User: The target is bacterial dihydrofolate reductase, and the binder is a nanobody, each numbered sequentially along the chain shown.

Target sequence: MICLTVIVDENLAIGYENRLLAHIPEDLKHFKEVTSGKVVVMGYNTYLSLPPKSRPLPNRTNVVLTRKDIAIDGVTVKHSVEEVLDMIKEDYAGQEVIIMGGQSIYTQFMPYADKLYITHVFRKFKADAYFPEISPEWEITELKGKRINVSSEYPHVFATYEKK

Starting nanobody sequence: QVQLVETGGGLVQAGGSLRLSCATSGFTSRRVGEGWYRQAPGKERELVASINRRGKIEYADSVKGRFTISRDNAKNTISLEMNSLKPDDTAVYYCNILTYGRGLTANWGQGTQVTVSS

Predicted starting complex, target first:
């Protein structure tokens, strides 16, 4: 099962100058809950953006998708979407595999996605990176987050999407 | 134009009841769900009760068993029946509808004041 996880603003923005748009402690906790004990797949720039103490992400199987011929200690490196799909089919059948960006990785894996874990922040940020359009075939099946708080710095909800 | 109009607030003694109503109109985007939120002075706005597209209802722990959310799609109204009111329930109550767009949009009413005296 291929799942995408992302934090977005009202326009599906995900980043600016290779940084997340906002620091939200509740989303960090939610991200850990969604991903712990699972395979996580990311682009090389996203891997490099992780804090050094969280690189590779602990208690998760880290997979980096890159065209570069490189090796990364503690990380499985794949060179194409097809290689990642083959790995999922052969080694992780019946398990959730979490795609955690960036923009190019989301775009490439969206056609294969079974579930979306999206944190929606009710702000508009300056951005240069975006999540792919969410077509009407996707429907929110669960909302978490008890506070859509206009006085909070970053009001947000946690949404789970599934195909109709 | 999108409108959400709350009514039914007021002053009530502890142990009393109120029924809030939210009239909705002008929505052209698909709805994710509807809810009631409240904001007490000096506090963040918090969820009180919600109902999603499929009819699943959630309540804040502090109001479970005392409050009931309902939705009448034919009348385009969302209601909150509040029983056994406590002074801690004093807040401005807001109707909210989440709608699909490019991302999600949160649509709010102007709010109605509920004051529970001891």
């Amino acid at each position: 099962m291929i799942c995408l996880t992302v934090i977005v603003d009202e326009n599906l923005a995900i980043g600016y100058e290779n940084r997340l748009l906002a620091h939200i402690p509740e989303d960090l906790k939610h991200f850990k809950e969604v991903t712990s004990g699972k395979v996580v797949v990311m682009g090389y720039n996203t891997y490099l953006s992780l804090p050094p103490k969280s690189r590779p992400l602990p208690n998760r199987t880290n997979v980096v998708l890159t065209r570069k011929d490189i090796a990364i200690d503690g990380v499985t490196v794949k060179h194409s979407v097809e290689e990642v799909l083959d790995m999922i089919k052969e080694d992780y059948a019946g398990q959730e595999v979490i795609i955690m960006g960036g923009q190019s990785i989301y775009t490439q894996f969206m056609p294969y996605a079974d579930k979306l874990y999206i944190t929606h922040v009710f702000r508009k940020f300056k951005a240069d990176a975006y999540f792919p359009e969410i077509s009407p075939e996707w429907e929110i099946t669960e909302l978490k987050g008890k506070r859509i708080n206009v006085s909070s710095e970053y009001p947000h909800v946690f949404a789970t999407y599934e195909k109709k | 134009q999108v409108q959400l109009v709350e009514t039914g607030g007021g002053l009530v003694q502890a142990g009393g009841s109120l029924r809030l109503s939210c009239a909705t109109s002008g929505f052209t985007s698909r709805r994710v769900g509807e809810g009631w939120y409240r904001q007490a002075p000096g506090k963040e706005r918090e969820l009180v009760a919600s109902i999603n597209r499929r009819g699943k209802i959630e309540y804040a722990d502090s109001v479970k068993g005392r409050f009931t959310i309902s939705r009448d799609n034919a009348k385009n109204t969302i209601s909150l029946e509040m029983n056994s009111l406590k002074p801690d329930d004093t807040a401005v109550y807001y109707c909210n509808i989440l709608t699909y767009g490019r991302g999600l949009t949160a649509n709010w009413g102007q709010g109605t004041q509920v004051t529970v005296s001891s």

Structures and outcomes alike are computed here, not measured: binding effects are predicted by scoring interfaces that a model has generated. Take the starting nanobody as the working design. The first variant pairs R53F in CDR2 with A106Y in CDR3. How does it fare?

Expert: It ranks worse than the working design, which stays unchanged. In the starting model, the binder's R53 forms a salt bridge with the target's E139, and A106 rests against F122. F53 packs instead on the target's I140, T141 and E142, while Y106 keeps F122 and adds V150. The whole pose shifts, and the neighbouring R54 also loses its salt bridge with E139. A likely reason is that phenylalanine has no charge to offer the acidic E139, though the two changes came together.

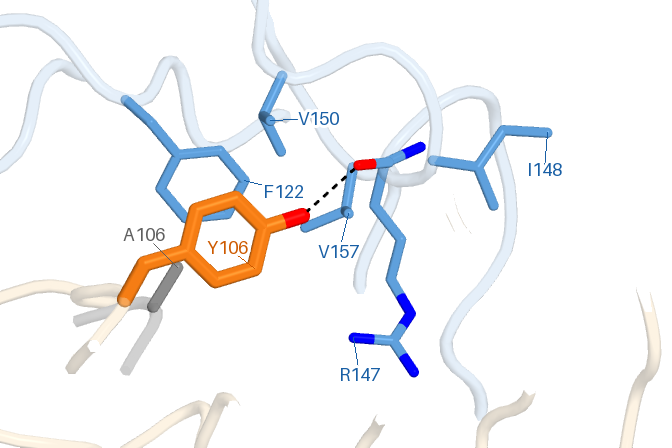
Close-up of A106Y, with the old side chain gray, the new one orange and the target's F122, R147, I148, V150 and V157 in blue. The close-ups each come from a single predicted structure, whose polar contacts are dashed; the text follows the consensus of the predictions, so the two can differ.

User: Next come two changes in CDR3, L104Y and A106I. What do they do?

Expert: This variant is expected to be a much weaker binder, so neither change is kept. In the working design, L104 packs on the target's H120 and I140, and A106 covers F122. With both replaced, the model doesn't settle on a pose it can trust, so there are no new contacts to interpret. One inference is that the added bulk is hard to fit here, but the pair can't show which residue is responsible.

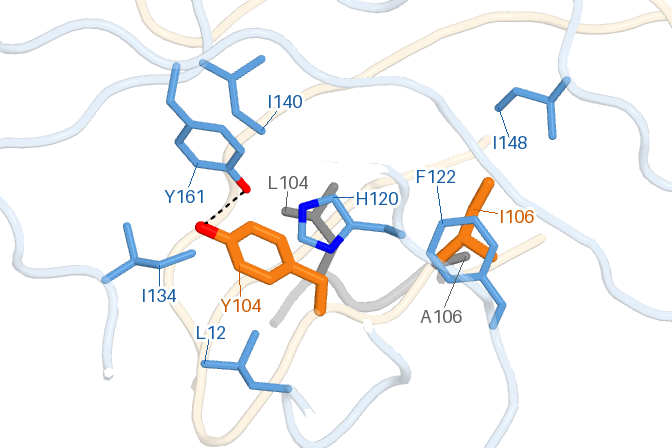
Close-up of L104Y and A106I with the target's L12, H120, F122, I134, I140, I148 and Y161.

User: Staying in CDR3, how about N96K with A106P?

Expert: By the score it is inferior, and the working design stands. N96 makes only slight contact with the target's I148, and K96 has no lasting contact at all. P106 still packs on F122, as A106 did. Elsewhere, the framework residue L47 loses its packing on the target's K146. These are small differences, and they don't clearly explain the result.

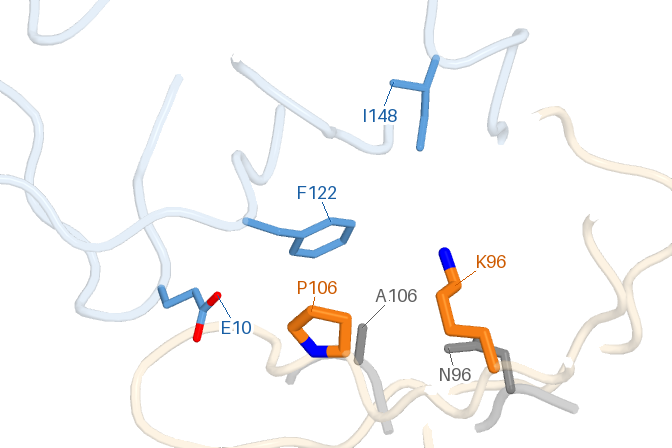
Close-up of A106P and N96K with the target's E10, F122 and I148.

User: And N52L in CDR2 together with L104P in CDR3?

Expert: The prediction is a far weaker binder, and both changes are dropped. N52 has no steady contact with the target to lose, whereas L104 packs on H120 and I140. The new model is again too uncertain to read contacts from. Proline restricts the backbone, which may disturb this loop, but that is an inference and L52 was changed at the same time.

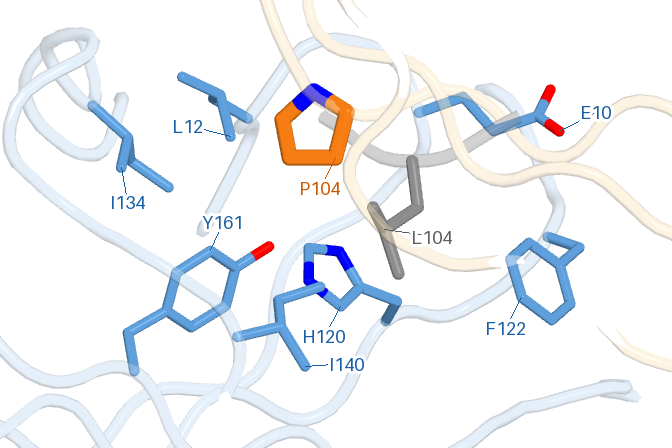
Close-up of L104P with the target's E10, L12, H120, F122, I134, I140 and Y161.

User: Now four changes in CDR3 at once: Y100D, R102Y, G103V and A106L. Where does that leave the binder?

Expert: Far below the working design in rank, so none of them is adopted. Y100's side chain hydrogen-bonds to the backbone of the target's I140 and packs on it; D100 keeps only the packing. R102 bonds to the backbone of N11 and packs on N11 and L12, but Y102 just grazes L12 and E133. G103 shares a backbone-to-backbone hydrogen bond with E10, which V103 replaces with packing on E10 and L12. L106 keeps F122 and adds I148, while V32 in CDR1 lets go of I140. The likely reading is that the extra packing doesn't make up for the lost hydrogen bonds.

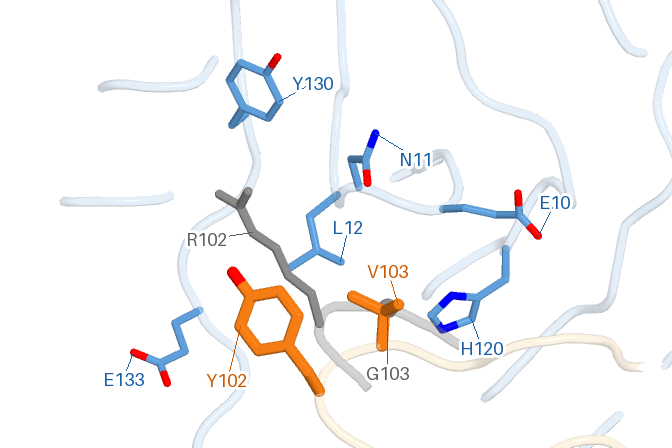
Close-up of R102Y and G103V with the target's E10, N11, L12, H120, Y130 and E133.

User: What if the working design takes G33A in CDR1, N52L in CDR2, and T99L and Y100R in CDR3?

Expert: That variant ranks better, and all four changes are carried forward. Y100's bond to the backbone of I140 is gone, but R100's side chain now hydrogen-bonds to the backbones of the target's I134, S135 and W138. L52 packs on L143, where N52 had no steady contact, and A33 touches L143 lightly. Position 99 has no lasting contact before or after. Around them, R54 gains packing on E139, R102 a salt bridge with E133, and T105 packing on E10. Arginine's long, polar side chain plausibly suits this stretch of exposed backbone, though the gain belongs to the group, not to R100 alone.

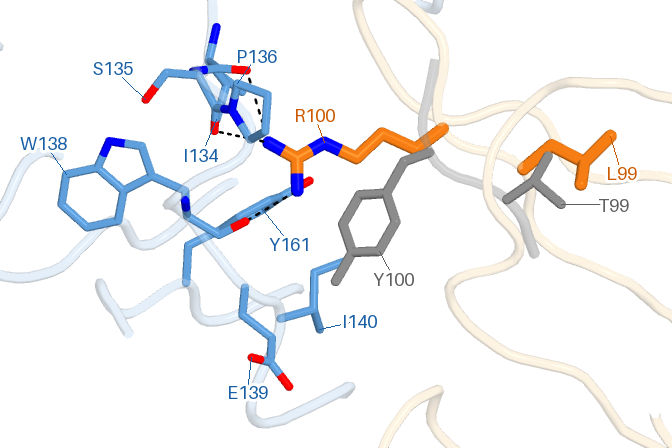
Close-up of Y100R and T99L with the target's I134, S135, P136, W138, E139, I140 and Y161.

User: On that new working design, what about R30E in CDR1 and A106G in CDR3?

Expert: Expect a weaker binder; neither change is kept. R30 lightly touches the target's P136 and W138, and E30 has no steady contact. A106 packs on F122, whereas G106 only brushes E10 and F122. Glycine has no side chain to cover the aromatic F122, which may be part of the cost.

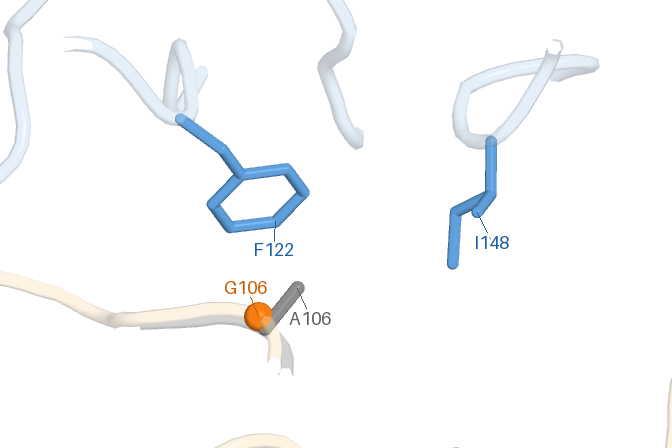
Close-up of A106G with the target's F122 and I148.

User: Then N96M and R100I, both in CDR3?

Expert: The score places this variant below the working design, which is unchanged. M96 loses N96's slight touch on I148. R100's bonds to the backbones of I134, S135 and W138 all disappear, and I100 packs on the target's Y161 instead. Three other contacts go as well: R54's packing on E139, R102's salt bridge with E133, and G103's backbone bond with E10. Isoleucine's side chain can't form hydrogen bonds, which probably matters at a site where arginine made several.

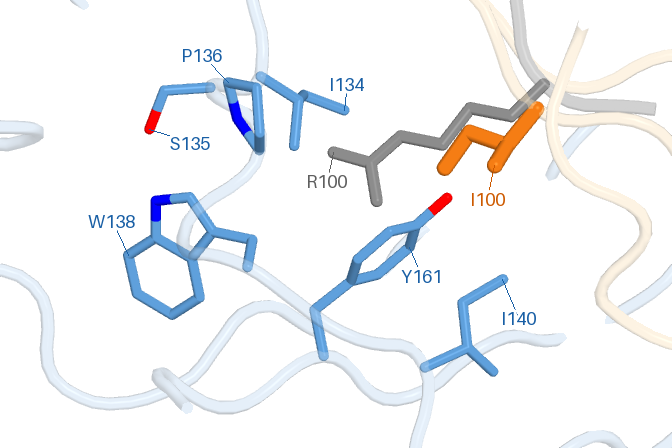
Close-up of R100I with the target's I134, S135, P136, W138, I140 and Y161.

User: How does R30N in CDR1 with L104F in CDR3 compare?

Expert: It ranks far worse, and both changes are set aside. N30 loses R30's light contact with P136 and W138. F104 keeps L104's packing on H120 and I140 and even adds Y161. The binder's R54 now lies near the target's K164, placing two positive charges close together. None of this clearly accounts for so large a drop.

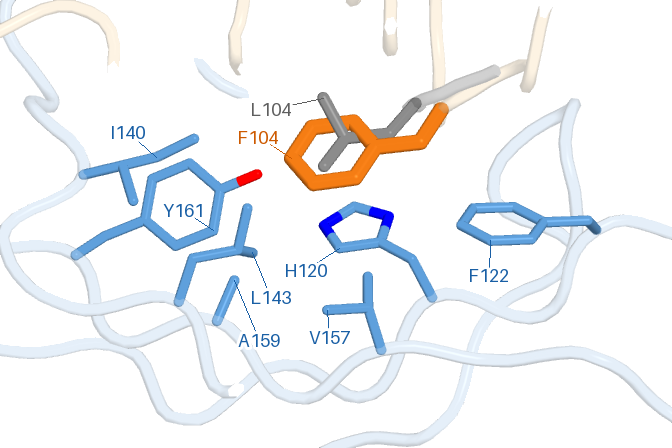
Close-up of L104F with the target's H120, F122, I140, L143, V157, A159 and Y161.

User: Here is a bulkier set: V32Y and A33L in CDR1, with L98W and A106I in CDR3. What is its outcome?

Expert: A weaker binder is predicted, so the working design carries on without them. Y32 still packs on I140, as V32 does. L33 reaches K146, where A33 only touched L143. L98 packs on F122 and L143, and W98 covers those plus K146, I148 and V157. I106 adds I148 to F122. The binder's E58 also gains a salt bridge with K146, and L104 gains packing on F122. Against that, Y37 loses I148, L52 loses L143, and R54 loses its packing on E139. More contacts are gained than lost, so the contact list doesn't explain the lower rank.

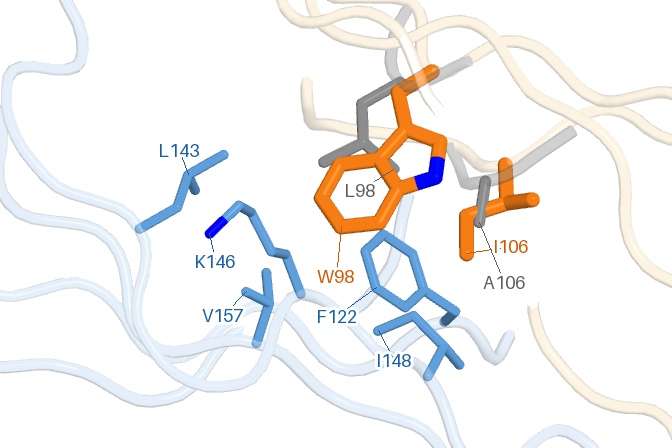
Close-up of L98W and A106I with the target's F122, L143, K146, I148 and V157.

User: What about R54Y in CDR2 with A106F in CDR3?

Expert: This one is inferior by the score, and it isn't adopted. R54 both packs on the target's E139 and forms a salt bridge with it. Y54 keeps the packing but has a hydrogen bond in place of the salt bridge. F106 holds on to F122 and adds I148. With one interaction exchanged and another gained, the contacts leave the result unexplained.

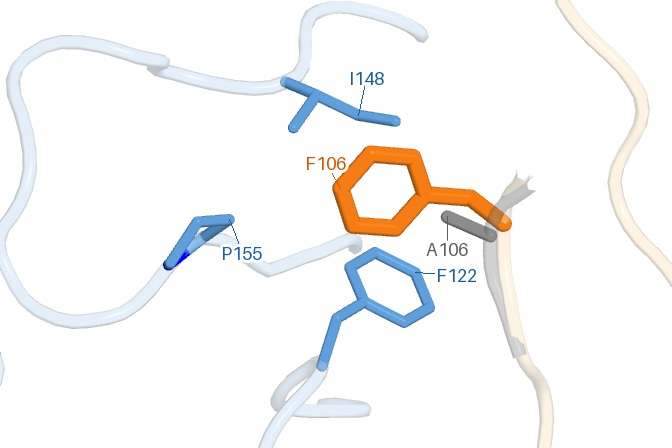
Close-up of A106F with the target's F122, I148 and P155.

User: And R31I in CDR1, R54I in CDR2 and A106S in CDR3?

Expert: The variant is superior by the score, and its three changes join the working design. Position 31 has no steady contact either way. I54 gives up R54's salt bridge with E139 but still packs on that residue and adds the target's T141. S106 keeps A106's packing on F122. The new contact with T141 may help offset the lost salt bridge, but with three changes together, the source of the gain isn't settled.

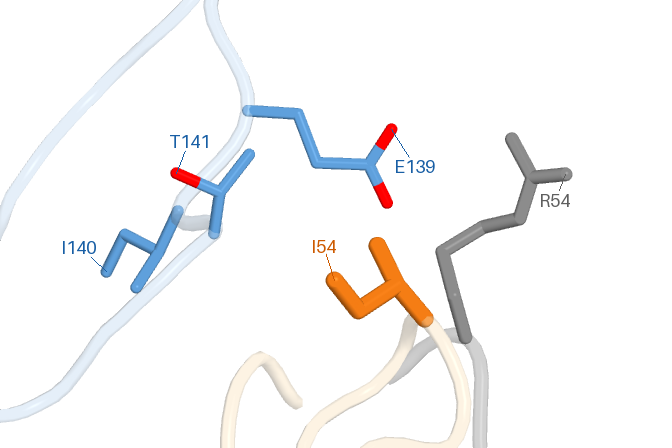
Close-up of R54I with the target's E139, I140 and T141.

User: From there, consider R53K and E58Y in CDR2 with G103I and L104A in CDR3.

Expert: The result is expected to be a much weaker binder, and all four changes are rejected. K53 forms a salt bridge with E139, which R53 only lightly touched in this working design. E58's salt bridge with the target's R147 gives way to a hydrogen bond from Y58's side chain to the backbone of T141. I103 loses G103's backbone bond with E10 and merely skims E10 and N11. A104 has no steady contact, so the packing on H120 and I140 is lost. The pose also shifts: L52 gains I140 and R100 packs on I134 and P136, while E44 loses S151 and L47 loses R147. Alanine is probably too small to fill leucine's place, though it is only one of four changes.

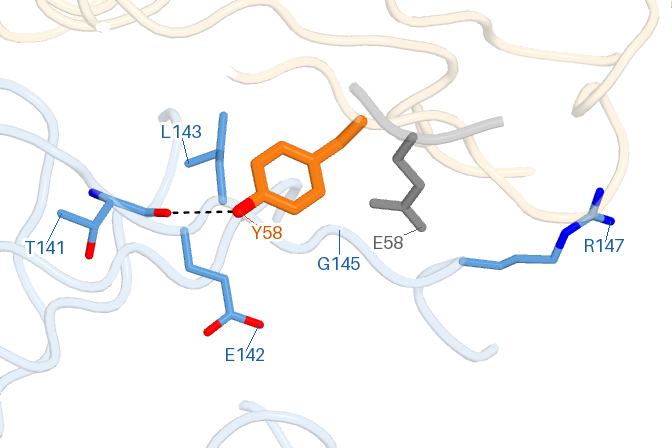
Close-up of E58Y with the target's T141, E142, L143, G145 and R147.

User: Another set of four: S50T and I54F in CDR2, R100Q and R102V in CDR3. How does it rank?

Expert: Much worse than the working design, which remains in place. T50 loses S50's hydrogen bond to the target's R147. F54 still packs on E139 but no longer on T141. Q100 has no steady contact, so all three of R100's bonds to the target's backbone vanish. V102 packs on N11 and L12, but can't form R102's salt bridge with E133. The framework residue W108 also loses V150. Glutamine is shorter than arginine and uncharged, which may be why it fails to replace R100's contacts.

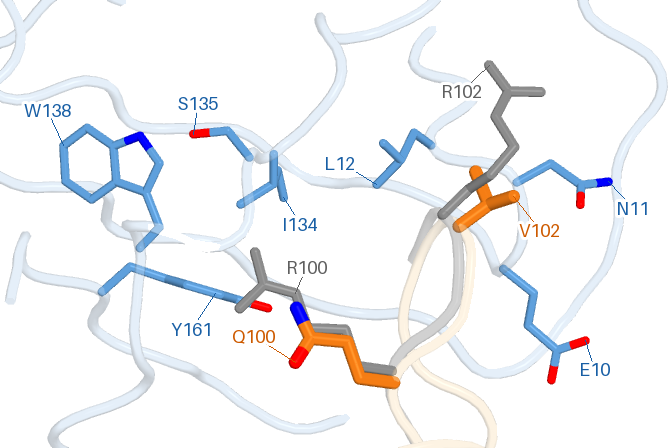
Close-up of R102V and R100Q with the target's E10, N11, L12, I134, S135, W138 and Y161.

User: What about V32E in CDR1 with E58N in CDR2?

Expert: It ranks better than the working design, and both changes are kept. E32 still packs on I140, as V32 did, although it now sits close to the target's E139, which has the same charge. N58 gives up E58's salt bridge with R147 and has no steady contact. Meanwhile R30, unchanged itself, gains packing on P136 and side-chain hydrogen bonds to the backbones of P136 and W138. Those new contacts may outweigh the losses, but the two changes can't be separated.

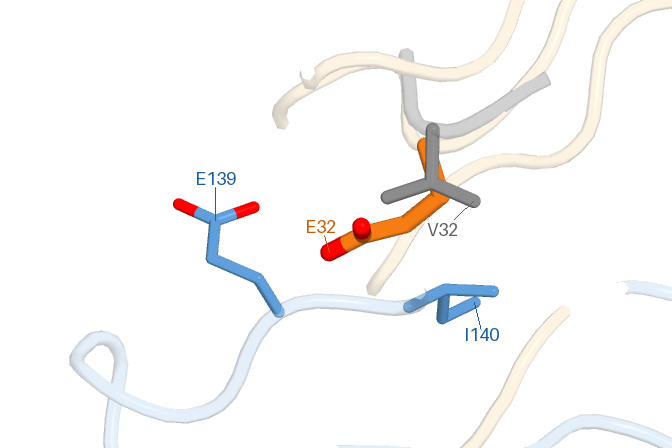
Close-up of V32E with the target's E139 and I140.

User: So which design comes out on top, and how does it compare with the start?

Expert: The working design after V32E and E58N is the overall best. It ranks far better than the starting nanobody, and its predicted interface is a confident one. It carries R31I, V32E, G33A, N52L, R54I, E58N, T99L, Y100R and A106S.

Final nanobody sequence: QVQLVETGGGLVQAGGSLRLSCATSGFTSRIEAEGWYRQAPGKERELVASILRIGKINYADSVKGRFTISRDNAKNTISLEMNSLKPDDTAVYYCNILLRGRGLTSNWGQGTQVTVSS

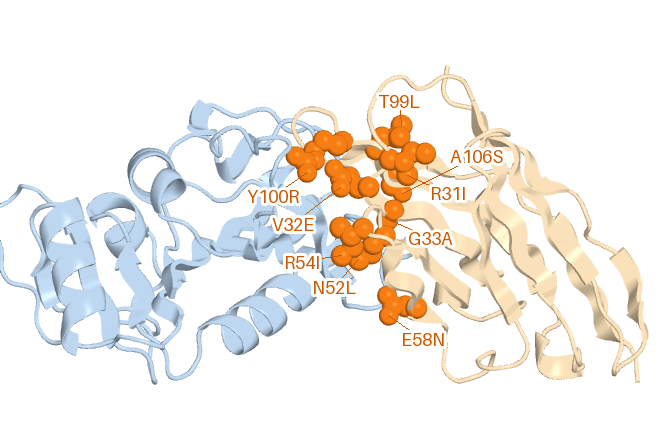
The whole final complex, with the target pale blue, the binder pale orange and the side chains that differ from the start shown as orange spheres.

User: What does this target want from a binder, then?

Expert: The predictions favor a long, polar, positively charged side chain at position 100, where arginine bonds to the backbones of the target's I134, S135 and W138. Aspartate, isoleucine and glutamine there all belong to lower-ranked variants. R30 works beside it, on P136, W138 and E139; glutamate and asparagine fared worse in combination.

CDR3 also needs a leucine at 104, against H120 and I140. Tyrosine, proline, phenylalanine and alanine each appear in variants that rank far worse, though always with other changes. G103 is best left alone for its backbone bond with E10, and R102 for its packing on N11 and L12. L98 covers F122 and I148.

Position 106 favors something small that still covers F122. Alanine and serine serve, while glycine and several larger residues all appear in weaker predictions, never in isolation.

In CDR2, greasy side chains suit positions 52 and 54, where L52 packs on I140, T141 and L143, and I54 on E139 and T141. A positive charge at 53 can pair with E139, though lysine has been tried only within a poor set. The framework adds E44 with K146, L47 on R147, and R45 and W108 on V150.

The main things to avoid are losing the polar contacts with the target's backbone and assuming that more packing means a better binder. Since every variant combines changes, these remain leanings, not proofs.